How can a small protein grip a surface where greasy side chains lie among acidic and basic ones? Burying nonpolar groups is favorable, but burying a charge without a partner is costly. That is the problem posed by this site on a GPW/gp25 family protein from Campylobacterales.

Target: MTLAARIIRILTTKLGERVGMPTYGSELYKLRDRALTPETRLLFTKYCKEAIERWEDVSVSSAKIKSFDAKSGKFSFLITLDDGETIEGAA

Starting minibinder, 84 residues: SAKINLRDENGNPYVLVLDEDDKAVIYKKSDYPTGKPVQSELSITDKDLTQIVSAYFKYRDKEPSKTVTLSSGSKVTIDFNKDN

Computed backbone of the complex, before any changes:
Amino acid sequence: MTLAARIIRILTTKLGERVGMPTYGSELYKLRDRALTPETRLLFTKYCKEAIERWEDVSVSSAKIKSFDAKSGKFSFLITLDDGETIEGAA
Amino acid sequence: SAKINLRDENGNPYVLVLDEDDKAVIYKKSDYPTGKPVQSELSITDKDLTQIVSAYFKYRDKEPSKTVTLSSGSKVTIDFNKDN
Repeated sequence: MTLAARIIRILTTKLGERVGMPTYGSELYKLRDRALTPETRLLFTKYCKEAIERWEDVSVSSAKIKSFDAKSGKFSFLITLDDGETIEGAA
Repeated sequence: SAKINLRDENGNPYVLVLDEDDKAVIYKKSDYPTGKPVQSELSITDKDLTQIVSAYFKYRDKEPSKTVTLSSGSKVTIDFNKDN
């Protein structure tokens, strides 16, 4: 599994959803149904950084919301790592 | 816009904001938005920035301020609900 695929899996999994691994996943689910405000962007960045750096030996430089799809309730995002690698996905 | 108001141990005011790439940066309040970020000069690490943001959301509706101890041992105080 590639690093990008592992990061997307971490971000799309709710904390506590994986049996036996209560800290695996992210808190991004808490942001669904919220308006895309500057405070939501701060929380998105925080949750991404915490989730990724807990489970991967990488550092996250930025985590940016590109758009929000109200029908699916998913955020389209761009993660940039300290080495310049970027990961795009939806959660 | 989202601004987190900070004060150092000497009372000097700063703001933590997101830049155009949604990266957290700190300015001297007097230099925002036209100056340059100063988190490196303050020895504030990325983990310190995350800690400050976490404390902001945890305490902003509970207290008028919250002091965070940075990795250096220095302290910053978050002042809540202070508009511009």

All structures and binding effects here are computed, not measured. Each variant carries changes to the binder and is compared with its parent, the best design so far.

Problem: Predict the consequence of D21Y/Y56H/F57I for target engagement.

Solution: Probably weaker engagement. In the parent's helix, Y56 hydrogen-bonds to target E39, and F57 rests against target E39, L42 and L43. Loop residue D21 only grazes the target. The variant has no reliable pose; shrinking both aromatics may be responsible.

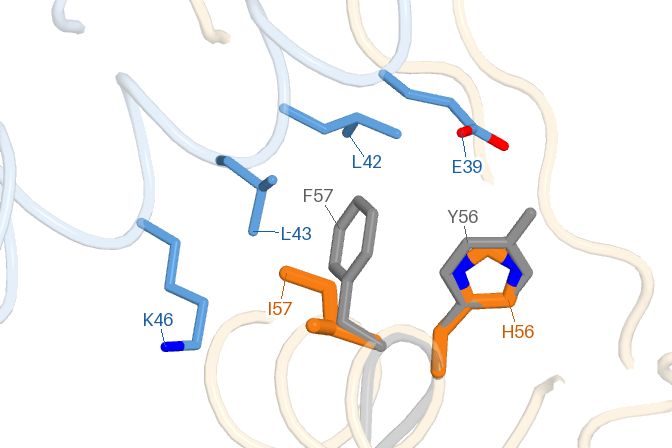
F57I and Y56H near target E39, L42, L43 and K46, with old side chains gray, new ones orange and target residues blue. Each close-up shows one of several predicted models, with close polar atoms joined by dashes; the text goes by what most predictions agree on, which may be fewer bonds.

Problem: True or false: A2R/I4K/F57L would boost predicted affinity.

Solution: False; predicted affinity goes down, and no convincing complex emerges. Loop residue A2 sits against target P38 and L42, and strand residue I4 brushes that leucine. Positive charges may suit this nonpolar patch poorly, though F57 also loses its ring.

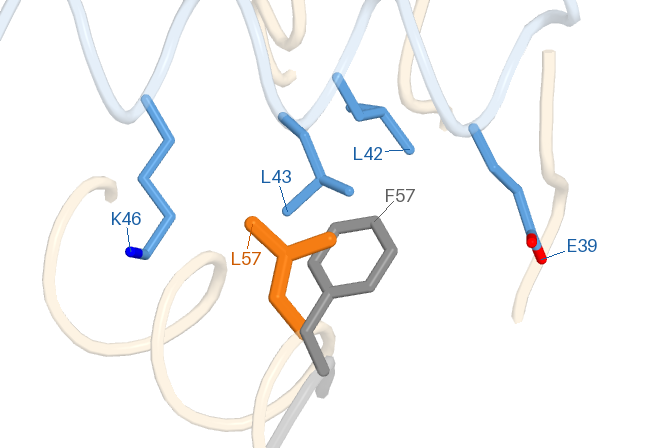
F57L near target E39, L42, L43 and K46.

Problem: Does the I4F/V53K variant lose affinity in the model?

Solution: Yes, modelled affinity is lost, and the pose is uncertain. Helix residue V53 lies against target K46, so a lysine here could repel it. The bulkier F4 might also crowd its surroundings.

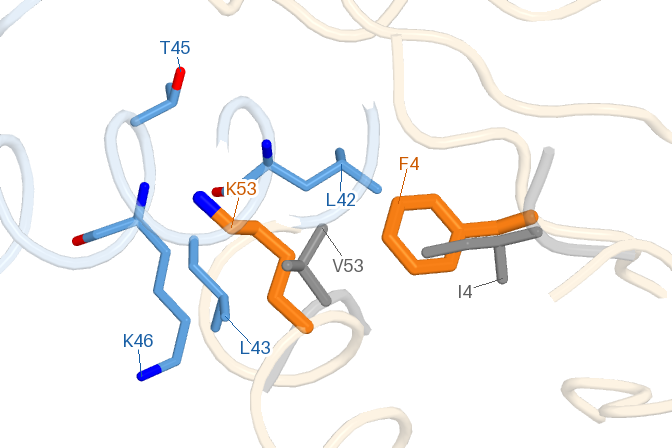
V53K and I4F near target L42, L43, T45 and K46.

Problem: In short, what is the expected effect of I4A on binding?

Solution: It is expected to diminish binding, with no dependable pose. I4 only skims target L42, so its contacts explain little. It may help support the binder's own fold.

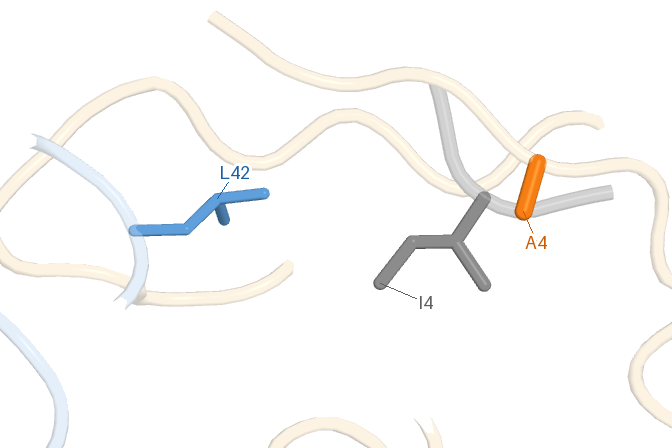
I4A near target L42.

Problem: Would you expect K28P/S40E/D46S to loosen the binder's hold?

Solution: No, the predicted hold tightens. Helix residue D46 leans on target K49 but lies near the acidic target D82. Neutral S46 hydrogen-bonds to K49, plausibly without that repulsion, and binder A2 gains contact with target E39. Strand position 28 and loop position 40 make no lasting contact, yet may contribute. This variant becomes the parent.

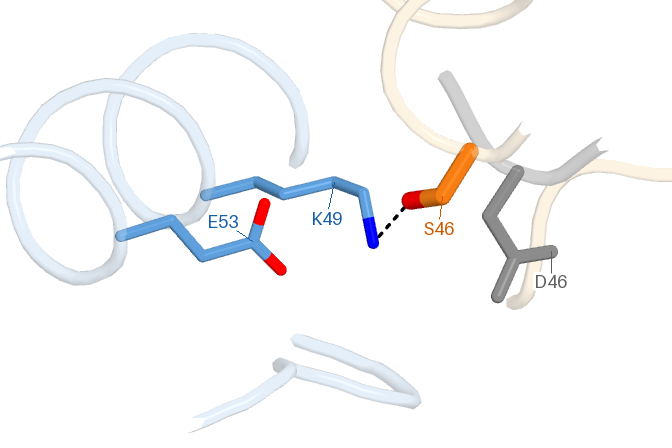
D46S near target K49 and E53.

Problem: Predict how T50S/F57D affects target engagement.

Solution: Probably much weaker engagement, with no trustworthy pose. Helix residue T50, which touches target E50, loses a methyl group. Aspartate replaces the F57 ring with a negative charge beside target E39, L42 and L43, likely a poor match.

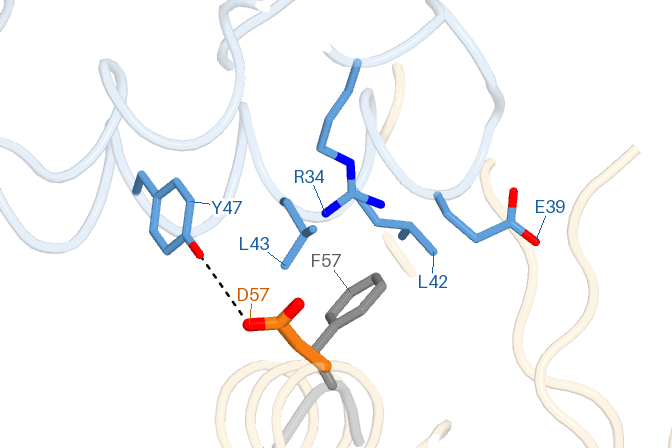
F57D near target E39, L42 and L43.

Problem: True or false: Y27S would raise predicted affinity.

Solution: True, predicted affinity rises sharply. Neither side chain at this third-strand position steadily touches the target, so the effect seems indirect. Binder L18 gains target T45, and S46 adds a hydrogen bond to target E53. Meanwhile, binder E20 and Y56 lose hydrogen bonds to target K64 and E39 respectively, and S54 stops packing against target K46. The binder may be settling differently. Y27S is carried forward.

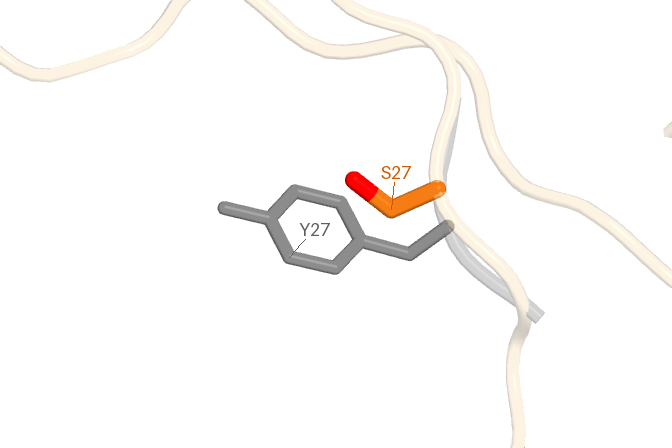
Y27S, with no target residue close enough to draw.

Problem: Does the F57E variant lose modelled affinity?

Solution: Yes, much modelled affinity is lost, along with any credible pose. This change isolates position 57. Glutamate probably covers target L42 and L43 poorly while repelling target E39.

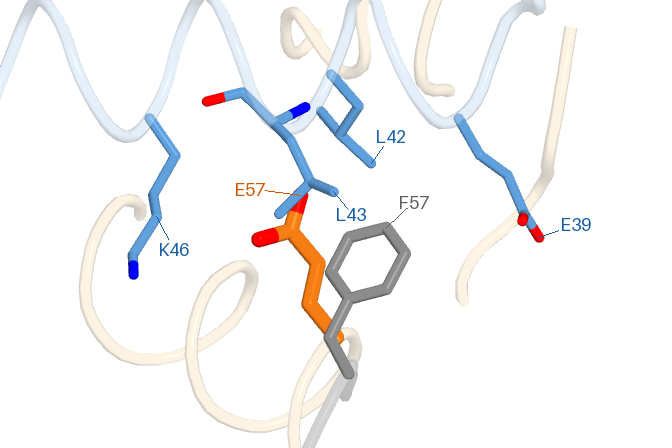
F57E near target E39, L42, L43 and K46.

Problem: Briefly, what effect should A24L/T34N have on predicted binding?

Solution: It is expected to have little effect. On the third strand, leucine reaches target T45 and K49, which alanine does not steadily touch. Loop position 34 stays off the interface. The added packing brings no net gain in this pairing, and the parent stays.

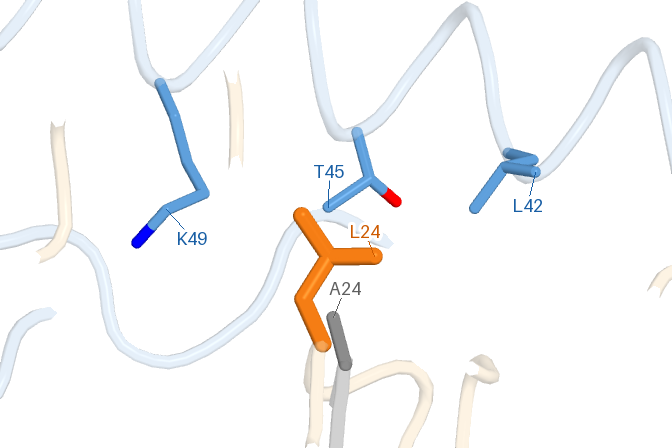
A24L near target L42, T45 and K49.

Problem: Would you expect S46I/L49F to loosen the hold?

Solution: Yes, the predicted hold loosens. Binder L49, in the helix, touches target K49; phenylalanine also reaches target L42, T45 and K46, and binder Y56 regains its bond to target E39. But isoleucine cannot make S46's hydrogen bonds to target K49 and E53. Binder L18 also leaves target T45, and V53 leaves target L42. These losses may outweigh the wider packing.

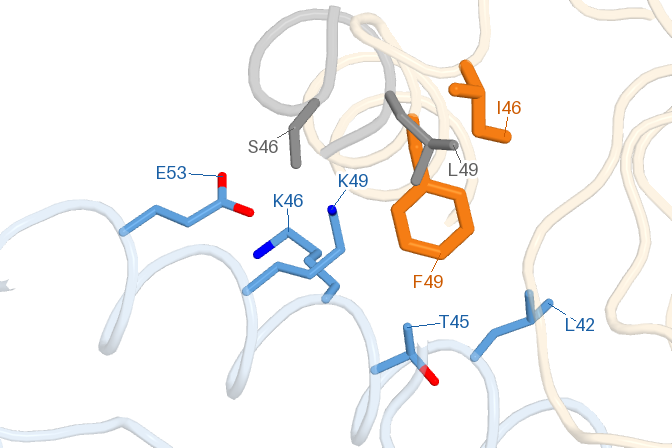
L49F and S46I near target L42, T45, K46, K49 and E53.

Problem: Predict the consequence of A2Y/V53T/R60K for engagement.

Solution: Probably far weaker engagement. The changed residues keep their main partners: Y2 meets target P38 and E39, T53 meets target L42 and K46, and loop residue K60 still pairs with target E39. Binder E20 regains its backbone bond to target K64, but L18, S46 and T50 lose contact with target T45, E53 and K46 respectively. Extra bulk or polarity may shift the fit; no one change can be blamed.

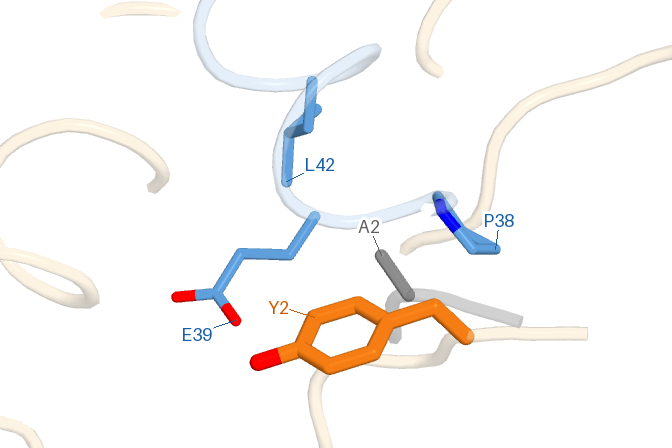
A2Y near target P38, E39 and L42.

Problem: True or false: L16N would boost computed affinity.

Solution: False; computed affinity falls steeply, and the pose is unresolved. L16, on the second strand, has only glancing contact with target L42. As with I4, a polar or smaller replacement may disturb the binder's own packing.

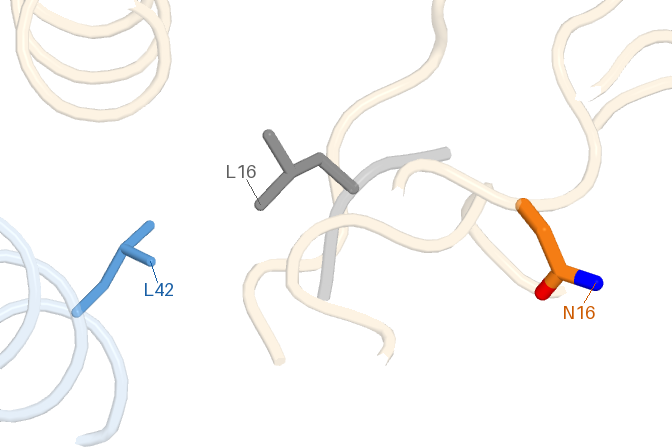
L16N near target L42.

Problem: Does the L16F/D22G/F57L variant lose predicted affinity?

Solution: Yes, predicted affinity drops heavily, with no reliable complex. Position 16 grows bulkier, F57 loses its ring, and glycine removes the third-strand side chain that rests on target K64. Any of these could matter.

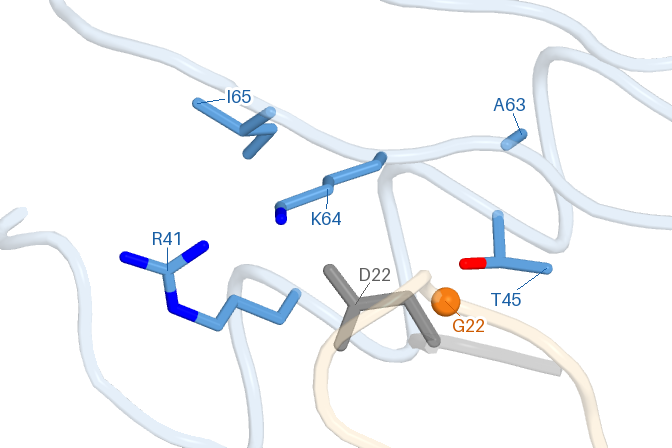
D22G near target R41, T45 and K64.

Problem: What is the expected effect of A24L/K58D?

Solution: It is expected to enhance binding. L24 again lies against target T45 and K49, while helix position 58 has no steady target contact. Since A24L/T34N comes out level against the same parent, the companion change evidently matters, though contacts do not show why. Both A24L and K58D enter the parent.

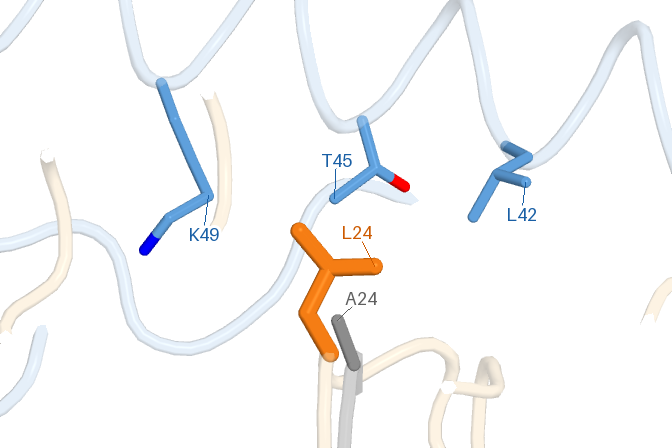
A24L near target L42, T45 and K49.

Problem: Would you expect L18T/D21H/R60N to loosen the hold?

Solution: Yes, the predicted hold loosens greatly. Second-strand L18 spans target R41, L42 and T45, whereas threonine reaches only L42. Neutral N60 gives up the salt bridge to target E39, and binder D22 loses its bridge to target K64. Position 21 still just grazes target S62. Lost packing and charge pairing probably both count.

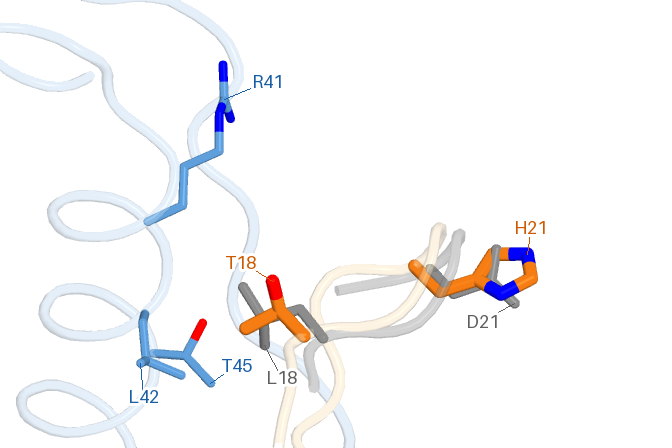
L18T and D21H near target R41, L42 and T45.

Problem: Predict how D22E/F57L affects engagement.

Solution: Probably much weaker engagement. The longer E22 still touches target K64 but switches its salt bridge from that lysine to target R41. L57 keeps target E39 and L43 but misses L42. Binder I4 also loses L42, and A2 loses E39. New packing by binder S54 on target K46 and R60 on E39 apparently fails to compensate.

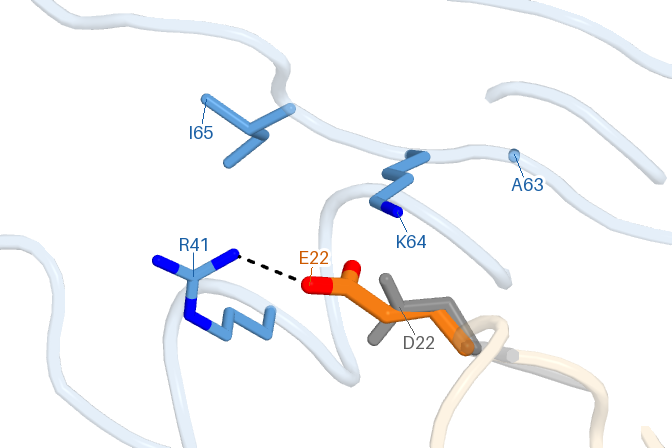
D22E near target R41 and K64.

The best design overall carries A24L/Y27S/K28P/S40E/D46S/K58D. Its predicted binding is far better than the start's, and its modelled interface is confident.

Final design: SAKINLRDENGNPYVLVLDEDDKLVISPKSDYPTGKPVQEELSITSKDLTQIVSAYFDYRDKEPSKTVTLSSGSKVTIDFNKDN

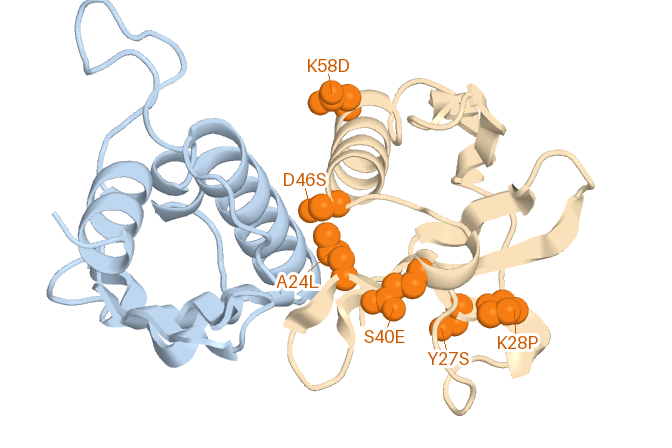
The final complex, with the target pale blue, the binder pale orange and side chains that differ from the start as orange spheres.

What does this target want? The predictions favor nonpolar cover around target L42 and L43, supplied by binder F57, L18, V53 and I4. A small A2 meets target P38, and L24 extends the cover to target T45 and K49. Around this patch, they favor short polar side chains: binder S46 bonds to target K49 and E53, S54 bonds to target K46 and E50, and T50 packs between them. Binder D22 and R60 supply opposite charges for target K64 and E39.

The predictions also favor serine over tyrosine at binder position 27, away from the interface. They argue against an acid at 57, alanine at 4 and asparagine at 16. Less certainly, since these changes come in groups, they discourage smaller hydrophobes at 57, lysine at 53 and giving up the hydroxyl at 46.